# Editing a nanobody against ferredoxin

Our target was ferredoxin: MADIHDAFPENIEGPYYVDEQCIACGICPTEAPDHFKMSDDESHAYVYKQPENEEEESACDDALSSCPVSAIGDDG

Our starting binder was this nanobody: DVQLVESGGGLVQPGGSLRLSCAASGRTSSINMMGWFRQAPGKEREFVVAIKSNGTIKDAVSLEGRFTISRDNAKNTVYLQINSLRPEDTAVYYCASISEVYDYRRGYPVVYLYWGQGTLVTVSS

Computed backbone of the complex, before any changes:
């Protein structure tokens, strides 16, 4: 389970976030490139744009479900 | 496609050690990361440790350094050394790999996650 208290500082404010469990696998930027990207040093992913409609929420939920370490939360 | 085959599981006593192996075959040049997860009975799968192609190691903090990953690039194989085994380490251990694969239909690379079939580790006196 992701924990908002462990979220990376680069996450833009909103319901979705990436926490410190991230292993930098690159899956979430692949699944939802309009919402997730890798940090400049590629050590972790973060949310750079929150979803603004149901289609975008579905994309973020797909990325959340695909994370092998459950580092993406939606309770932010 | 990448295929992963784990081996080395078995029954061990508390305090013992095991070395698990995971051999990758198929499109191994696309592999960017390999690692280990485990799933104990009645629990969700949990991350153990991974090694990226550049040598960087990511490990789960809760496991107190008892799990060490190593890699043999010539054999496309990673190993998991498990020391000071405890009953709570009883689980099916899965190898996983992350590949970056160019998809010419899309015109950009995509990332794929592959899983092995798992190897059972039982820690019991």
């Amino acid at each position: 389970m992701a924990d908002i208290h462990d979220a990376f500082p680069e996450n833009i404010e909103g319901p979705y976030y990436v926490d410190e469990q991230c292993i930098a696998c690159g899956i979430c930027p692949t699944e939802a490139p309009d919402h997730f990207k890798m940090s400049d040093d590629e050590s972790h992913a973060y949310v750079y744009k929150q979803p603004e409609n149901e289609e975008e929420e579905s994309a973020c939920d797909d990325a959340l479900s695909s994370c092998p370490v459950s580092a993406i939360g939606d309770d932010g | 496609d990448v295929q992963l085959v784990e081996s080395g599981g078995g029954l061990v006593q508390p305090g013992g050690s095991l070395r698990l192996s995971c051999a990758a075959s198929g499109r191994t040049s696309s592999i960017n990361m390999m690692g280990w997860f485990r799933q104990a009975p009645g629990k969700e799968r949990e991350f153990v440790v991974a090694i990226k192609s550049n040598g960087t190691i990511k490990d789960a903090v809760s496991l107190e350094g008892r799990f060490t990953i190593s890699r043999d690039n010539a054999k496309n194989t990673v190993y998991l050394q498990i020391n000071s085994l405890r009953p709570e380490d009883t689980a099916v251990y899965y190898c996983a790999s992350i590949s970056e694969v160019y998809d010419y239909r899309r015109g950009y690379p995509v990332v794929y996650l592959y899983w092995g079939q798992g190897t059972l580790v039982t820690v019991s006196s």

The site centred on the target's stretch from C22 to P33, loop and helix, together with loop residues D41 to S43, P68 and V69. At the outset, the binder's M33, I98 and V111 lay across the target's I23, C25, G26 and I27, while its framework residues F37 and F47 covered P68 and V69 between them.

Every structure and binding outcome here was computed, not measured. Numbering runs sequentially along each chain, without an antibody scheme. Each step was compared with the best design so far, which I'll call the template.

## 1. V111M

We begin in CDR3 with V111M: predicted binding went up. Like valine, methionine rested on the target's G26 and I27, but its backbone also hydrogen-bonded to T30. The binder's R106 gained a bond to the target's E31 backbone, while its L113 eased away from I27. The longer side chain perhaps seated the loop better against the helix. This became the template.

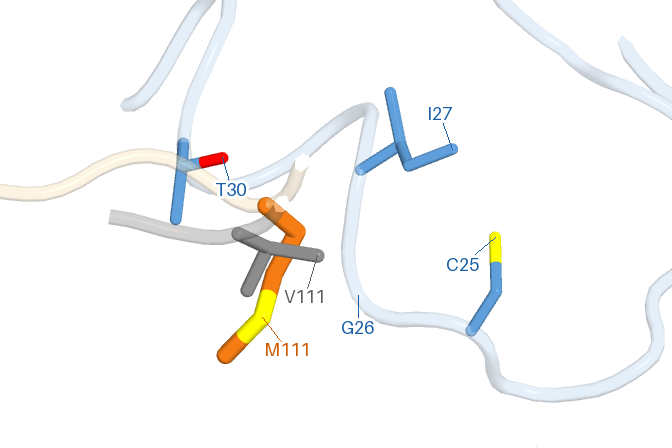
V111M beside target C25, G26, I27 and T30, with the old side chain gray, the new one orange and target residues blue, as in all close-ups. Only one of the repeated predictions is pictured each time, with dashes for its possible hydrogen bonds; only those that persist from model to model count as bonds in the text.

## 2. K58L, R106L, Y108I, L113Y

With K58L, R106L, Y108I and L113Y in place, the binder was predicted to bind far worse, and no reliable pose emerged. In the template, K58 had bonded to the target's S43 backbone and R106 had formed a salt bridge with its E31. Leucine can do neither, which may have mattered, though the other edits could share the blame.

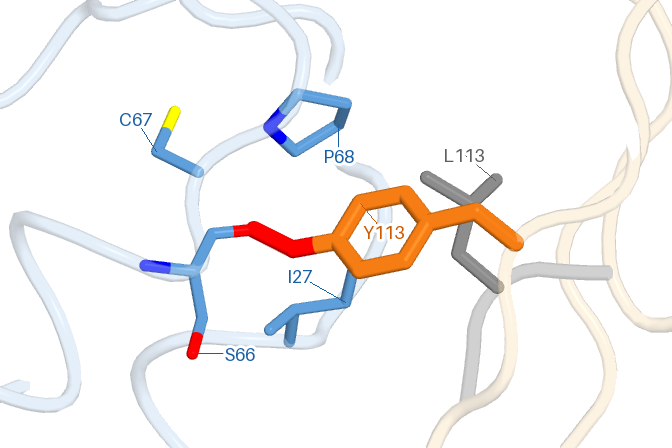
L113Y with target I27, S66, C67 and P68.

## 3. K52Y, P109Y, M111L

K52Y, P109Y and M111L appeared to impair predicted binding severely. Leucine kept methionine's contacts, and position 109 still only grazed the target's T30. Position 52, however, traded a bond to the target's E42 backbone for contacts with I23, A24 and C25. Meanwhile the binder's M33 lost its hold on I23 and C25, so the bulky tyrosine may have displaced a useful neighbour.

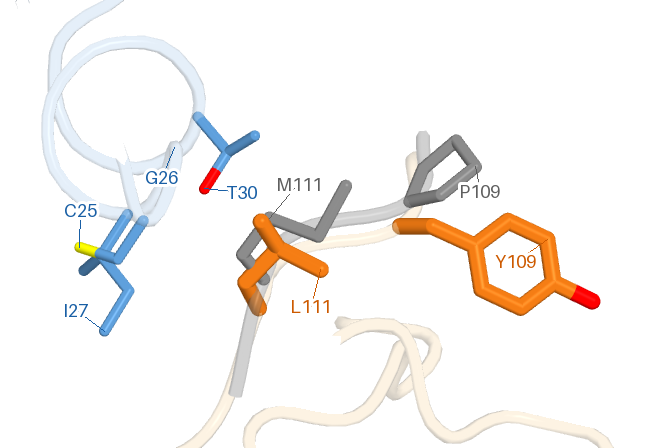
M111L and P109Y with target C25, G26, I27 and T30.

## 4. K58R

Next, K58R in CDR2: predicted binding stayed about level. Arginine preserved the contact with the target's I23 and the bond to its S43 backbone, and added a bond to the C22 backbone. An extra hydrogen bond, then, need not pay. The template kept lysine.

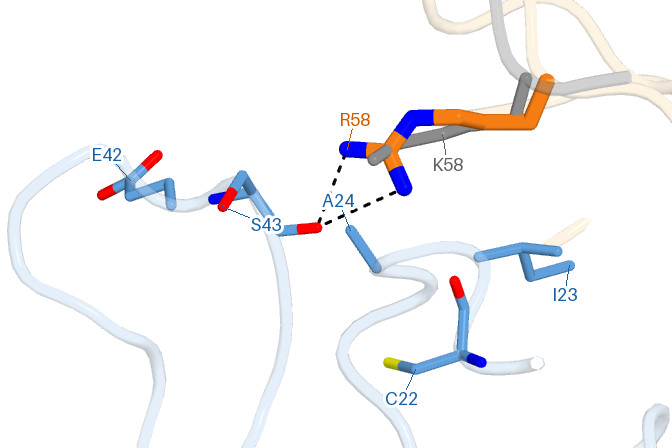
K58R with target C22, I23, A24, E42 and S43.

## 5. Y108R, M111H, Y112R

With Y108R, M111H and Y112R in place, the model favored stronger binding. Tyrosine 108 had only brushed the target's T30 and P33; arginine bonded to the T30 backbone and lay against P33. Histidine kept methionine's contacts, leaned on T30 and bonded to the target's C25 backbone. Position 112 made no lasting contact either way, and the binder's R106 gave up its backbone bond to E31.

Both new bonding side chains could donate hydrogen bonds to exposed backbone, a plausible source of the gain, though neither was tested alone. All three edits entered the template.

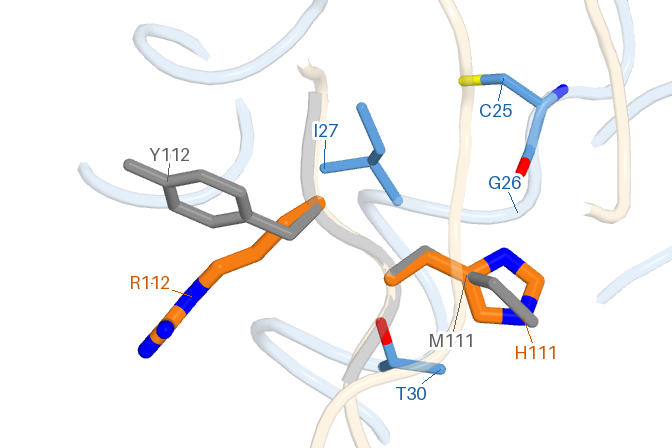
M111H and Y112R with target C25, G26, I27 and T30.

## 6. K52R, T56R, V110L

K52R, T56R and V110L appeared to have little effect on predicted binding. Arginine 52 kept the bond to the target's E42 backbone but left A24, and arginine 56 reached the D41 backbone, where threonine had made no steady contact. The binder's K58 lost its bond to S43, and position 110 stayed on T30. Gains and losses perhaps cancelled, and the template stood.

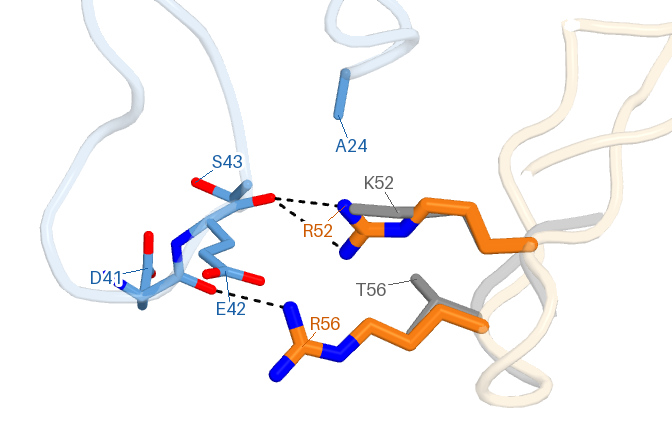
K52R and T56R with target A24, D41, E42 and S43.

## 7. K58F, I98T, R106N, L113Y

For K58F, I98T, R106N and L113Y, predicted binding fell sharply, with no dependable pose to inspect. The binder's I98 had covered the target's C25 and I27, and threonine is smaller and more polar. As in step 2, K58 and R106 lost their charges and position 113 became tyrosine, so those suspects remained entangled.

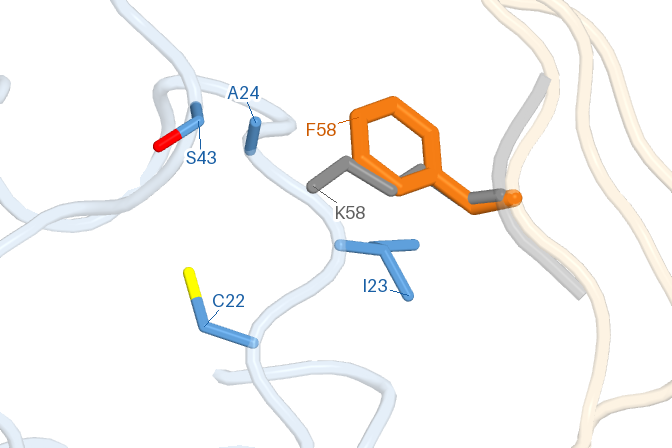
K58F laid onto the template's pose, with target C22, I23, A24 and S43.

## 8. S29D, K52Y, S53R, H111P

With S29D, K52Y, S53R and H111P in place, the binder was expected to bind much more weakly. Positions 29 and 53 stayed clear of the target. Proline still touched the target's G26 and I27 but lost the bonds to C25 and T30; it has neither histidine's polar ring nor a backbone NH. Tyrosine 52 again swapped the target's E42 for I23, and again the binder's M33 came off C25. Either edit could have been costly.

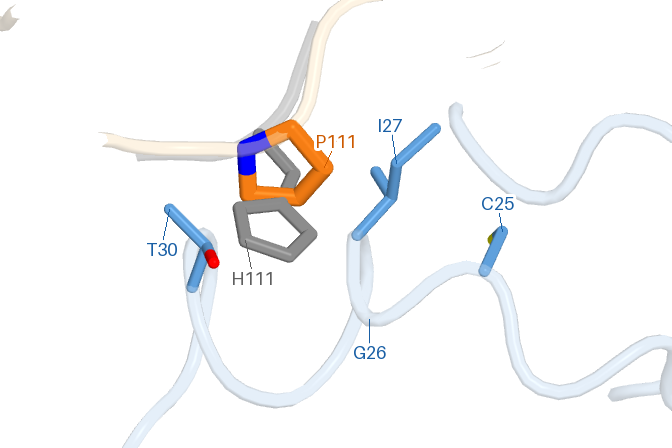
H111P with target C25, G26, I27 and T30.

## 9. M33K, K52R, I98K, P109S

M33K, K52R, I98K and P109S appeared to weaken predicted binding greatly, and the model found no convincing pose. K52R had been tolerated in step 6, and the binder's P109 had little contact to lose. That left M33 and I98 as the likelier explanation: both had covered the target's nonpolar patch around C25, where burying a lysine's charge would be expensive.

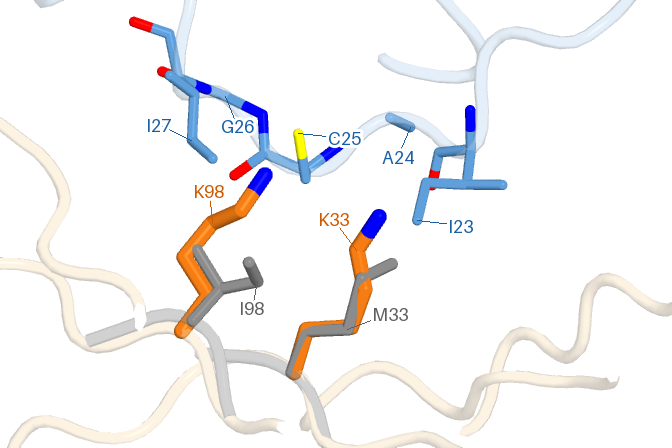
I98K and M33K laid onto the template's pose, with target I23, A24, C25, G26 and I27.

## 10. V110L

Now V110L by itself: predicted binding hardly moved. Leucine sat against the target's T30 just as valine had, so the extra carbon apparently found nothing more to cover. The template kept valine.

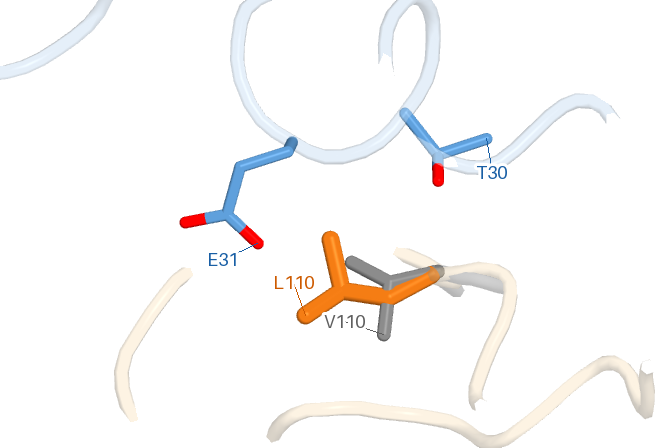
V110L with target T30 and E31.

## 11. N32Y, K52R, T56R, L113I

With N32Y, K52R, T56R and L113I in place, the binder was predicted to bind better. In CDR1, tyrosine reached the target's C25, which asparagine had not held. Isoleucine 113 settled onto the target's P68, where leucine had made only glancing contact. The arginines bonded to the E42 and D41 backbones, and the binder's K58 again released S43.

Since that arginine pair had brought no gain in step 6, the added nonpolar contacts at 32 and 113 were the likelier contributors, though neither was isolated. All four edits joined the template.

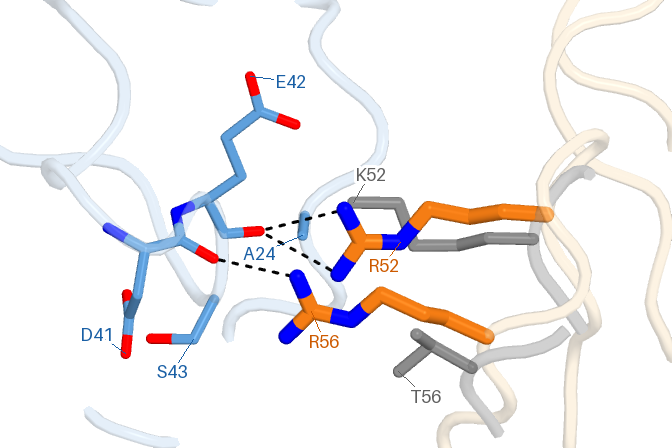
K52R and T56R with target A24, D41, E42 and S43.

## 12. P109E

P109E appeared to leave predicted binding about where it was. Glutamate, like proline, only skimmed the target's T30. Such a peripheral position could presumably accept a negative charge even beside this acidic target. The template was unchanged.

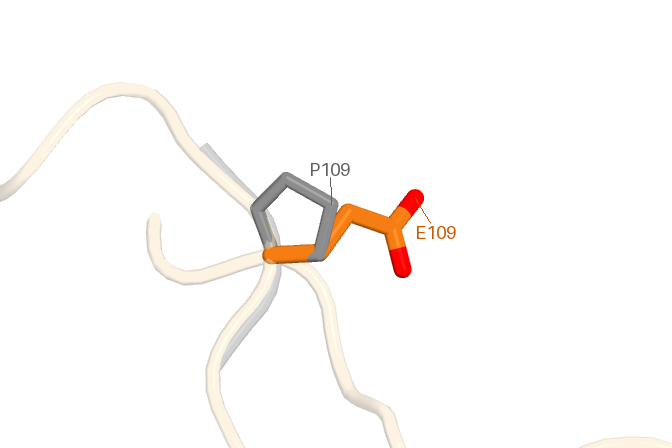
P109E, with no target residue near enough to be drawn.

## 13. Y32V, R56K, I98A, R106I

For Y32V, R56K, I98A and R106I, predicted binding dropped a long way. The smaller side chains at 32 and 98 scarcely reached the target's C25, and alanine lost I27 altogether. Lysine 56 did not hold the bond to the target's D41, and isoleucine could not maintain the E31 salt bridge. New contacts from the binder's R52 and K58 evidently did not compensate for thinner packing and lost polar anchors.

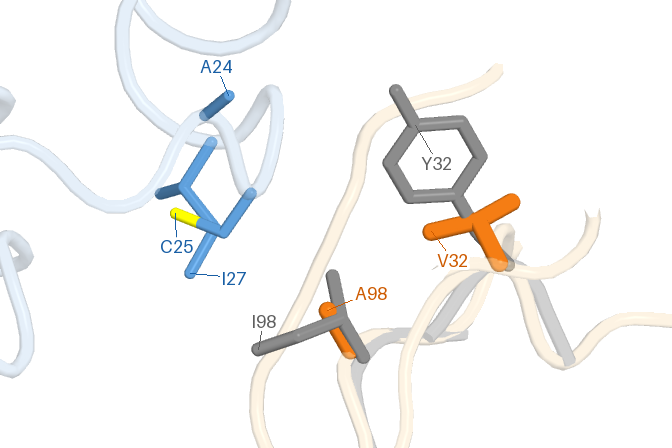
I98A and Y32V with target A24, C25 and I27.

## 14. Y32S, R52L, S99A, R108Y

With Y32S, R52L, S99A and R108Y in place, the binder was expected to bind worse. Serine lost the target's C25, and leucine lost the bond to E42. Restoring tyrosine at 108 removed arginine's bonds to the target's T30 and E31 backbones, while position 99 remained out of contact. The binder's K58 regained S43, but its I98 slipped off I27. The cost may have been spread across these losses.

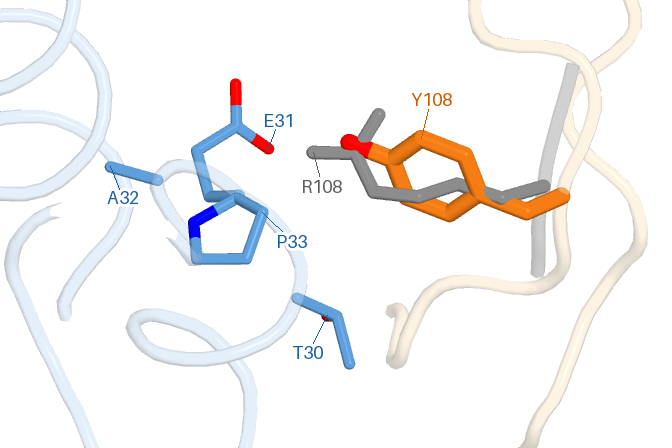
R108Y with target T30, E31, A32 and P33.

## 15. Y32L, K58Y, I113F

Y32L, K58Y and I113F appeared to damage predicted binding badly. Leucine did not hold the target's C25. Tyrosine 58 still lay on the target's I23, and phenylalanine touched I27 as well as P68. Yet the binder's R52 and R56 lost their bonds to E42 and D41. The new rings may have shifted the binder away from that loop, although the contacts did not reveal which edit was responsible.

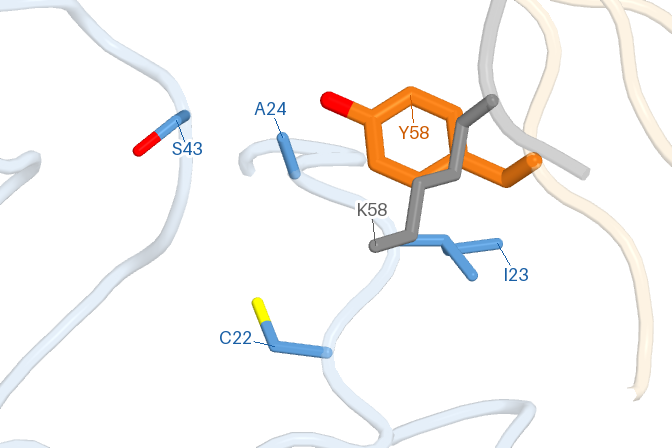
K58Y with target C22, I23, A24 and S43.

## 16. Y32F, M33K, I98R, I113L

For Y32F, M33K, I98R and I113L, predicted binding went steeply down, and no trustworthy pose remained. The edits at 32 and 113 were chemically mild. As in step 9, however, positive charges replaced the side chains covering the target's I23, C25 and I27, which was the more plausible cause.

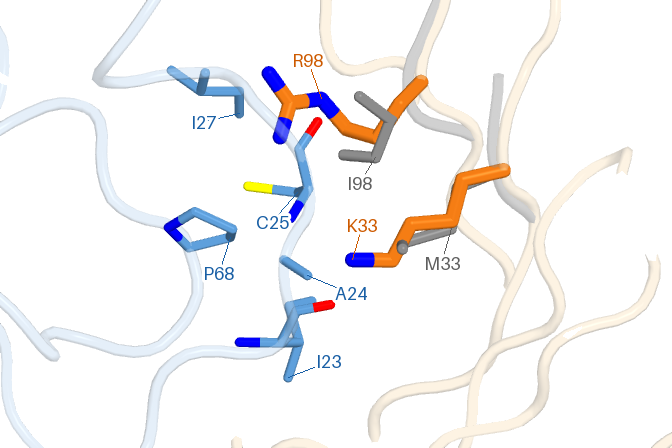
I98R and M33K laid onto the template's pose, with target I23, A24, C25, I27 and P68.

## What this target wanted

The best design came from step 11: DVQLVESGGGLVQPGGSLRLSCAASGRTSSIYMMGWFRQAPGKEREFVVAIRSNGRIKDAVSLEGRFTISRDNAKNTVYLQINSLRPEDTAVYYCASISEVYDYRRGRPVHRIYWGQGTLVTVSS

It carried N32Y, K52R, T56R, Y108R, V111H, Y112R and L113I. It was predicted to bind far better than the starting nanobody, and its interface was modelled with confidence.

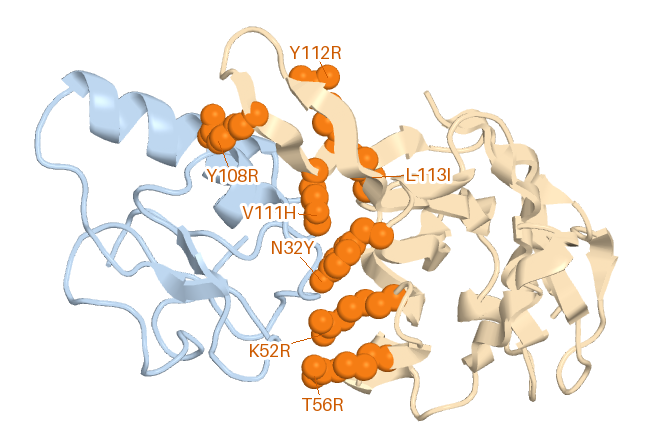
The whole final complex, with the target pale blue, the binder pale orange and side chains that differ from the start as orange spheres.

So what did the predictions favor? At the centre, they favored substantial, uncharged side chains: the binder's Y32, M33 and I98 over the target's I23, C25 and I27, with F37, F47 and I113 extending the cover to P68 and V69. At binder position 111, they favored histidine, which both packed and bonded to the target's backbone.

Around the rim, they favored long, positively charged hydrogen-bond donors. The binder's R52 and R56 reached the target's E42 and D41 backbones, R108 reached those of T30 and E31, and R106 paired with E31's charge. Binder position 58 accepted lysine or arginine, and positions 109 and 110 tolerated the single edits tried.

The predictions disfavored designs with charges at binder positions 33 and 98, smaller side chains at 32 or 98, proline at 111, aromatic rings at 52, 58 or 113, or uncharged replacements for R106. All of those came in groups of edits, so each remained a warning rather than an isolated cause.